Designing a nanobody against thiamine biosynthesis protein ThiS

The ThiS target: MELIVNGKTRTVADDATITRLLEELQINPLRVAVQLNERIIKRELHESTLLQAGDTLEIITFMAGGSS

The starting nanobody: EVQLVESGGGLVQPGGSLRLSCAASGRNFNPIIMAWYRQAPGKGRELVAGITSDGSTKYADSVKGRFTISRDNAKNTLYLQMNSLRPEDTAVYYCAAIFIRVGPGLNRMTLTPHYWGQGTLVTVSS

Backbone model:
Amino acid sequence: MELIVNGKTRTVADDATITRLLEELQINPLRVAVQLNERIIKRELHESTLLQAGDTLEIITFMAGGSS
Amino acid sequence: EVQLVESGGGLVQPGGSLRLSCAASGRNFNPIIMAWYRQAPGKGRELVAGITSDGSTKYADSVKGRFTISRDNAKNTLYLQMNSLRPEDTAVYYCAAIFIRVGPGLNRMTLTPHYWGQGTLVTVSS
Repeated sequence: MELIVNGKTRTVADDATITRLLEELQINPLRVAVQLNERIIKRELHESTLLQAGDTLEIITFMAGGSS
Repeated sequence: EVQLVESGGGLVQPGGSLRLSCAASGRNFNPIIMAWYRQAPGKGRELVAGITSDGSTKYADSVKGRFTISRDNAKNTLYLQMNSLRPEDTAVYYCAAIFIRVGPGLNRMTLTPHYWGQGTLVTVSS
């Protein structure tokens, strides 16, 4: 299926979860926030959230936590 | 892809016990809820028991105290221990895996059974 990830079309396996997408993109899940269809999805829900064709994702990389 | 395979059904006398199993296969399988449903002849499919990924359980009133749902996350296996069985428990029992889906727009998050097993028949009869 095709998704839009950070404004770019990407092809992933059907029935992929957010976790599977991050694995395919070789992204450390602990270093990012994921917005799916304009809704931030908590990390604990990534493995339980299914993606659909045409979904829009923003993967937001953040620096290692400093004082926060 | 993901497959759910039920086992453990059969013929049992009233008051007896059965243990159903549901083995899940597939990569990255972590549904938010796993559940047992049943469908008796001439009736709709009804929820019997559910368990969240963190271990919280819910039961239909008709089975509370008699049935116990459990989940082995390491083996991706769901169980239903059925005790004190009654003729009205006769049904095809289905395993279901429930995932979150997020549609476009605000407040479009849903919990939907996505994968179903093919069912296992439980008959409670003298």

Numbering runs sequentially along each chain, without an antibody scheme. Every structure and binding verdict here came from computation rather than experiment.

The site centred on target residues Leu45 to Leu50. In the binder's CDR3, Ile100 formed backbone hydrogen bonds with target Ser48 and Leu50, Phe99 packed alongside, and Val102 reached target Leu36 and Arg39. CDR1 met target Arg20, Glu23, Glu47 and Ser48. Each round was compared with the reference, meaning the best design so far.

Round 1 combined R101S, G103Y and R108N in CDR3, and the predicted verdict was strongly destabilizing for binding. Binder Arg101 had rested against target Gln52, while Gly103 and Arg108 grazed target Asn37 and Arg39, respectively. The variant could not be placed reliably, and no single substitution could be blamed.

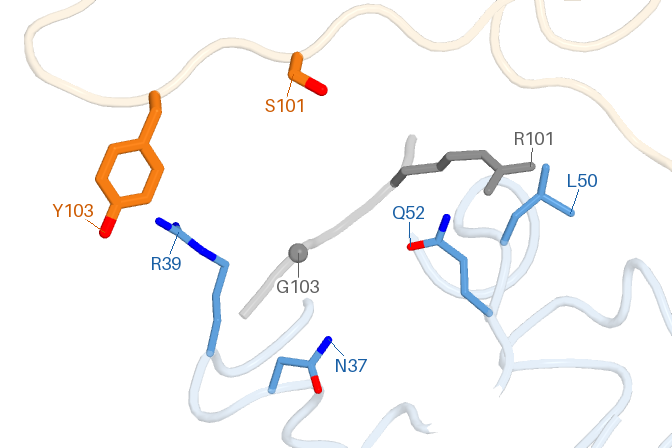
R101S and G103Y laid onto the earlier pose near target Asn37, Arg39 and Gln52, with old side chains gray, new ones orange and target residues blue. The close-ups each come from a single predicted structure, whose polar contacts are dashed; a bond that most other predictions lack is treated as absent in the text.

In round 2, introducing P104R into CDR3 improved predicted binding. Proline had only brushed target Asn37, whereas arginine packed against it and hydrogen-bonded to the backbone of target Gly54. Its length and donor groups probably reached polar atoms that proline could not. This became the reference.

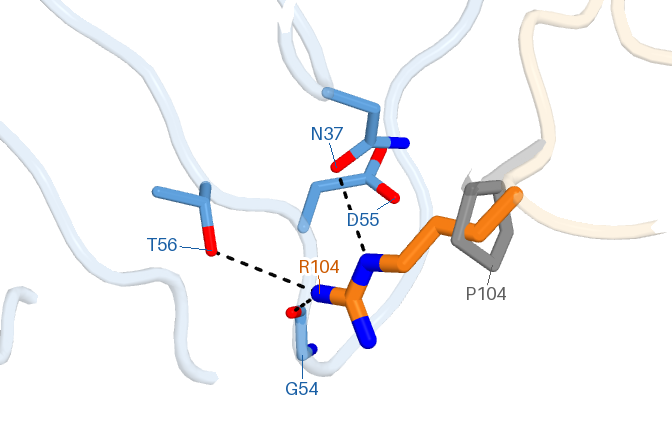
P104R beside target Asn37, Gly54 and Asp55.

Round 3 tried N28Y, I32N and V102A, and modelled affinity came out far lower. In CDR1, Asn28 had hydrogen-bonded to target Glu23, and Ile32 had skimmed target Leu45 and Ser48. Shortening binder Val102 may have cost packing against target Leu36 and Arg39, but with several substitutions and no dependable pose, the cause stayed open.

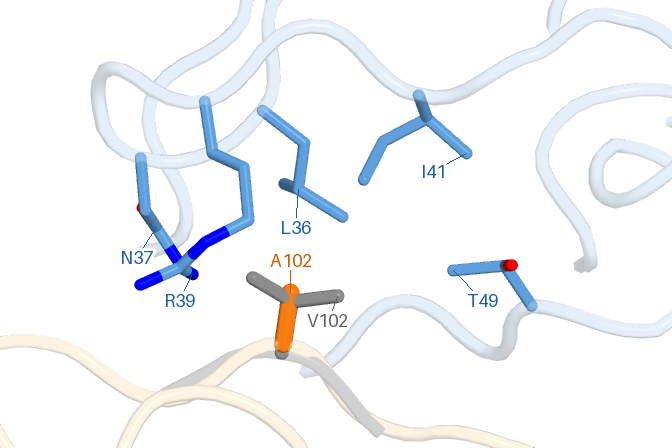
V102A among target Leu36, Asn37 and Arg39.

Round 4, G105I in CDR3, gave a binder predicted to be tighter, and it was kept. Neither residue touched the target consistently. However, binder Arg104 gained packing against target Gly54 and Asp55, and binder Asn107 gained a backbone hydrogen bond to target Arg39. Replacing a flexible glycine may have settled the loop into a useful shape.

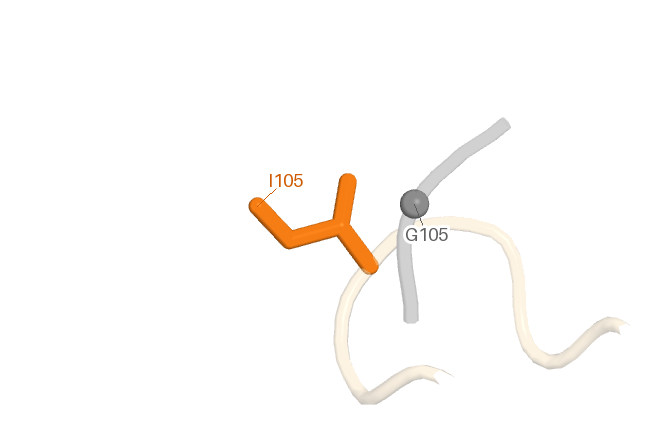
G105I, with no target residue near enough to draw.

For round 5, I100Y, the computed verdict was destabilizing for binding. Isoleucine had packed against target Leu45, Ser48 and Thr49. Tyrosine kept the backbone hydrogen bonds but lost the Ser48 packing, suggesting that a flat ring fitted less well than a branched aliphatic chain. New contacts from binder Asn107 to target Asn37 and binder Met109 to target Ile41 did not compensate.

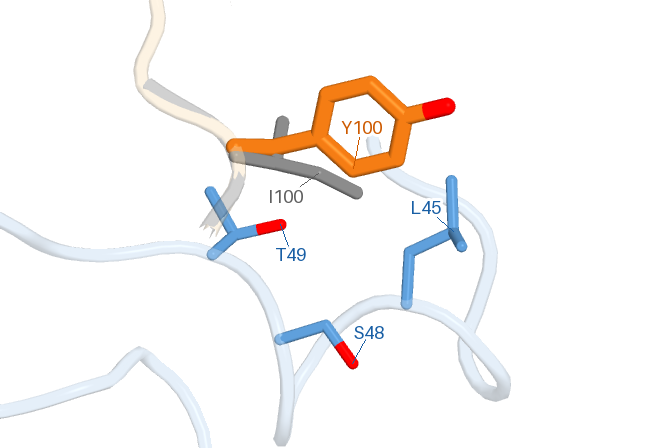
I100Y against target Leu45, Ser48 and Thr49.

When introduced in round 6, R101Q impaired predicted binding. Glutamine still lay against target Gln52 but lacked arginine's hydrogen bond to it, perhaps because it is shorter. A new salt bridge between binder Arg104 and target Asp55 was not enough to rescue the variant.

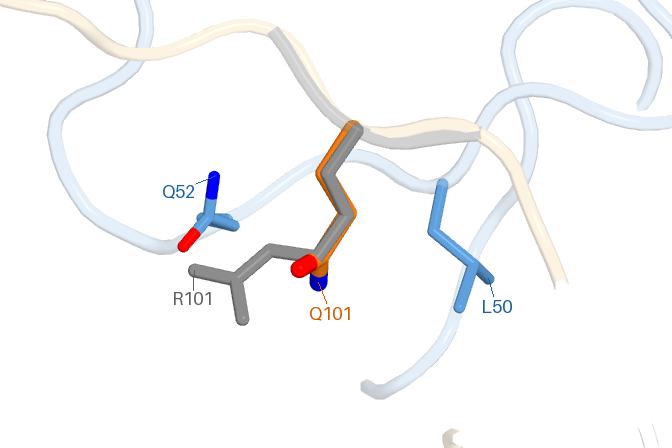
R101Q beside target Leu50 and Gln52.

In round 7, the V102D variant's expected affinity was far below the reference's. Valine had packed against target Leu36 and Arg39, with a backbone hydrogen bond to Asn37. Aspartate yielded no trustworthy pose. A plausible reason is the cost of stripping water from a carboxylate beside a leucine, even with an arginine nearby.

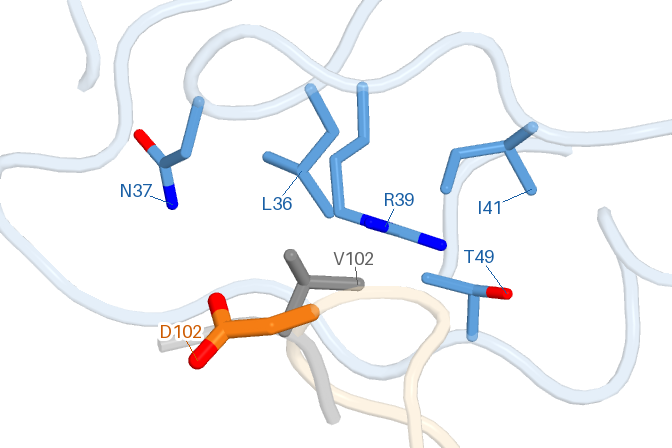
V102D among target Leu36, Arg39 and Ile41.

Round 8 brought N28D, D54K and N107G, and the binder was predicted to be tighter. Binder residue 28 traded its hydrogen bond to target Glu23 for packing and a salt bridge with target Arg20, although Glu23's like charge stayed close. Binder residue 54, in CDR2, made no steady contact before or after, and Gly107 preserved the backbone bond to target Arg39. Binder Asn30 lost its hydrogen bond to target Glu47. The salt bridge is a tempting explanation, but N28D was never tested alone. All three substitutions entered the reference.

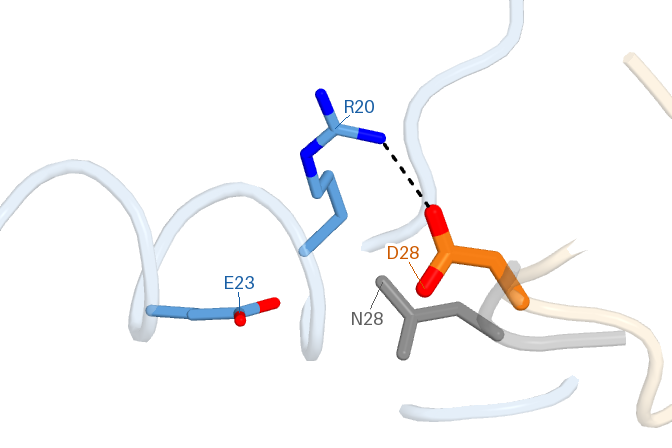
N28D near target Arg20 and Glu23.

Round 9 combined R27E, I100P and R101S, with a predicted verdict of severely destabilizing for binding. No reliable pose emerged. Binder Arg27 had formed a salt bridge with target Glu23, which glutamate would tend to repel. Proline lacks an amide hydrogen and could have disrupted Ile100's backbone pairing, while serine might not reach target Gln52. Any of these could have contributed.

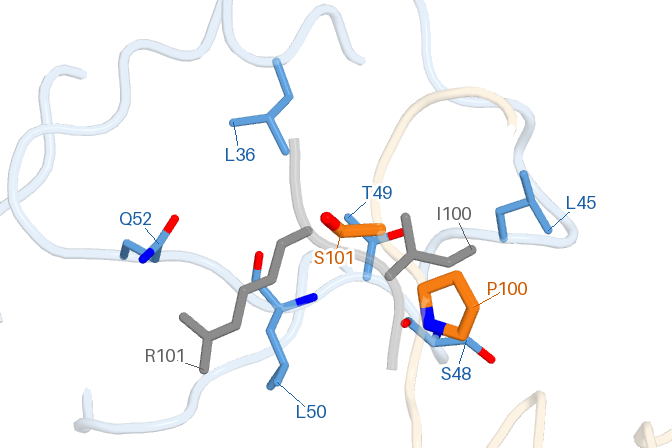
I100P and R101S laid onto the earlier pose near target Ser48, Leu50 and Gln52.

Introducing Y115T into CDR3 in round 10 greatly impaired modelled binding. Tyrosine had only grazed target Asp15, threonine made no lasting contact, and binder Arg27 stopped packing against target Arg20. These small changes did not explain so large a drop, though the ring may have supported the loop itself.

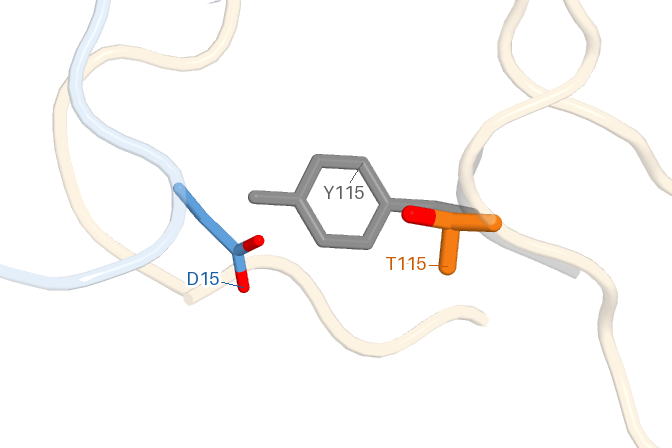
Y115T near target Asp15.

With V102F, M109Q and H114R in round 11, computed affinity was much lower. Binder Phe102 added target Ile41 and Thr49 to its contacts, and Arg114 replaced histidine's hydrogen bond to target Asp15 with a salt bridge. But binder Gln109 lost methionine's packing against target Arg39, binder Ile100 left target Leu45, and binder Arg27 and Asp28 stopped packing against target Arg20. The gains apparently cost fit elsewhere, with no one substitution isolated as the cause.

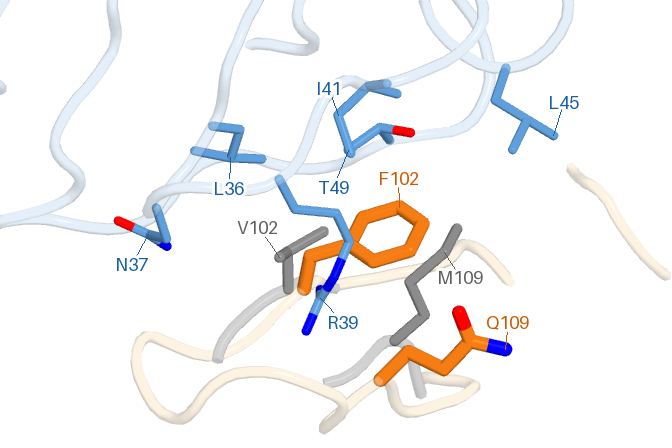
V102F and M109Q around target Leu36, Arg39, Ile41 and Thr49.

Round 12, R104Q, left the binder predicted to be far looser. In the reference, arginine lay against target Asn37 and Gly54 and hydrogen-bonded to the Ala53 backbone. Glutamine held none of these contacts, and CDR1 lost packing against target Arg20. As in round 2, arginine's reach seemed to matter.

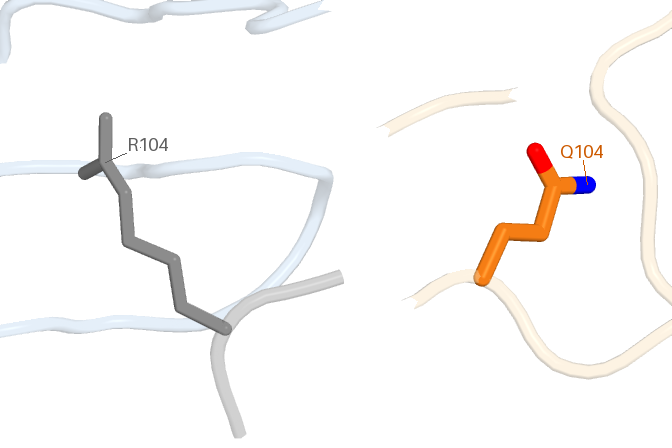
R104Q with the old binder laid onto the new pose and no target residue near enough to draw.

Round 13 tried I32T in CDR1, and the modelled verdict was destabilizing for binding. Isoleucine had packed against target Ser48, which the smaller threonine scarcely reached. Binder Arg27 also lost its salt bridge to target Glu23, and both it and binder Asp28 lost packing against target Arg20.

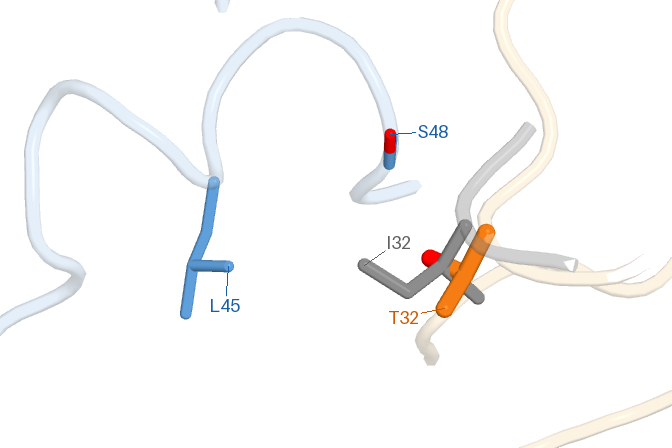
I32T beside target Leu45 and Ser48.

In round 14, introducing I32R had essentially no effect on predicted binding, so the reference stood. Arginine kept the packing against target Ser48 and added Leu45. Its long aliphatic stem probably stood in for isoleucine.

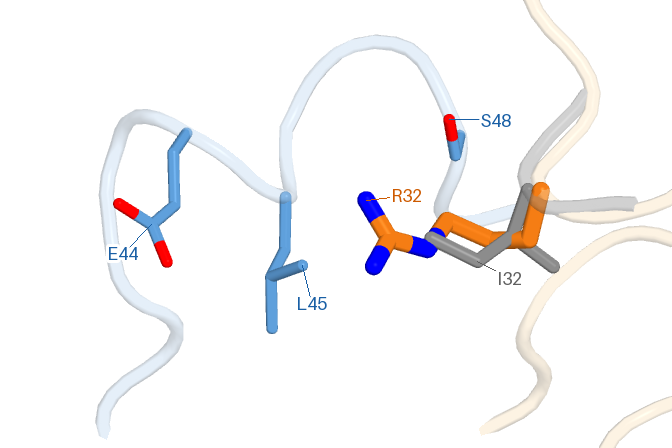
I32R beside target Glu44, Leu45 and Ser48.

In round 15, the I32S variant's expected affinity was lower than the reference's. Serine made only glancing contact with target Ser48, and binder Asp28 lost packing against target Arg20. Together with threonine and arginine, this suggested that reach mattered more than charge here.

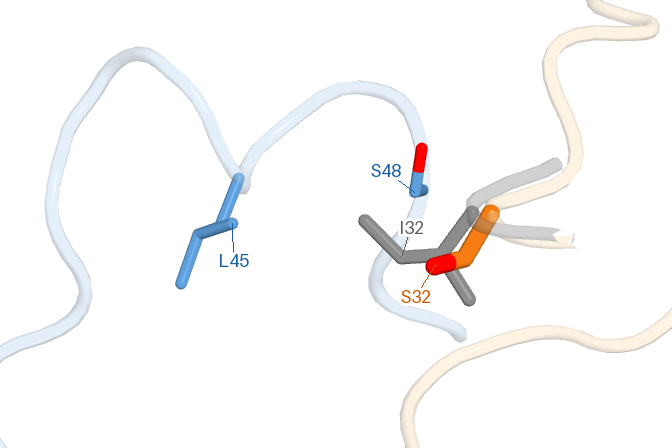
I32S beside target Leu45 and Ser48.

Round 16, P31A in CDR1, gave a binder predicted to be looser. Both residues merely brushed target Ser48, so their own contacts offered no explanation. Binder Asp28 again lost packing against target Arg20, and proline's rigidity may have helped position the loop.

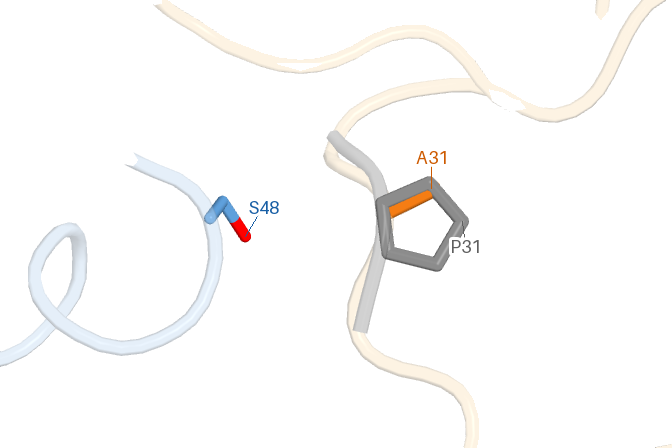
P31A near target Ser48.

The best design was therefore the one from round 8, carrying N28D, D54K, P104R, G105I and N107G. It was predicted to bind far better than the start, with a confidently modelled interface.

Its sequence: EVQLVESGGGLVQPGGSLRLSCAASGRDFNPIIMAWYRQAPGKGRELVAGITSKGSTKYADSVKGRFTISRDNAKNTLYLQMNSLRPEDTAVYYCAAIFIRVGRILGRMTLTPHYWGQGTLVTVSS

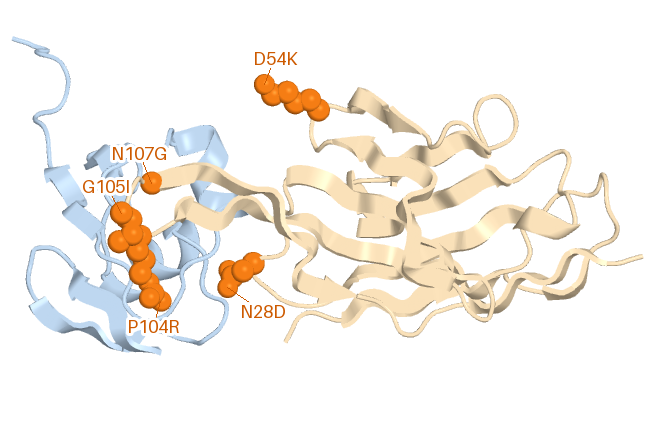
The final complex, with the target pale blue, the binder pale orange and side chains that differ from the start as orange spheres.

Against ThiS, the predictions favored a CDR3 that paired its backbone with target Ser48 and Leu50 and placed branched hydrophobic side chains at binder positions 100 and 102. They favored arginine at 101, beside target Gln52, and especially at 104, reaching target Asn37 and the Ala53 to Gly54 backbone. Isoleucine at 105, proline at 31 and tyrosine at 115 were preferred despite little direct contact. In CDR1, position 32 did best with enough length to reach target Ser48, and an aspartate at 28 facing target Arg20 belonged to a favorable combination. The predictions argued against aspartate at binder position 102, tyrosine at 100, glutamine at 101 or 104, and small polar residues at 32.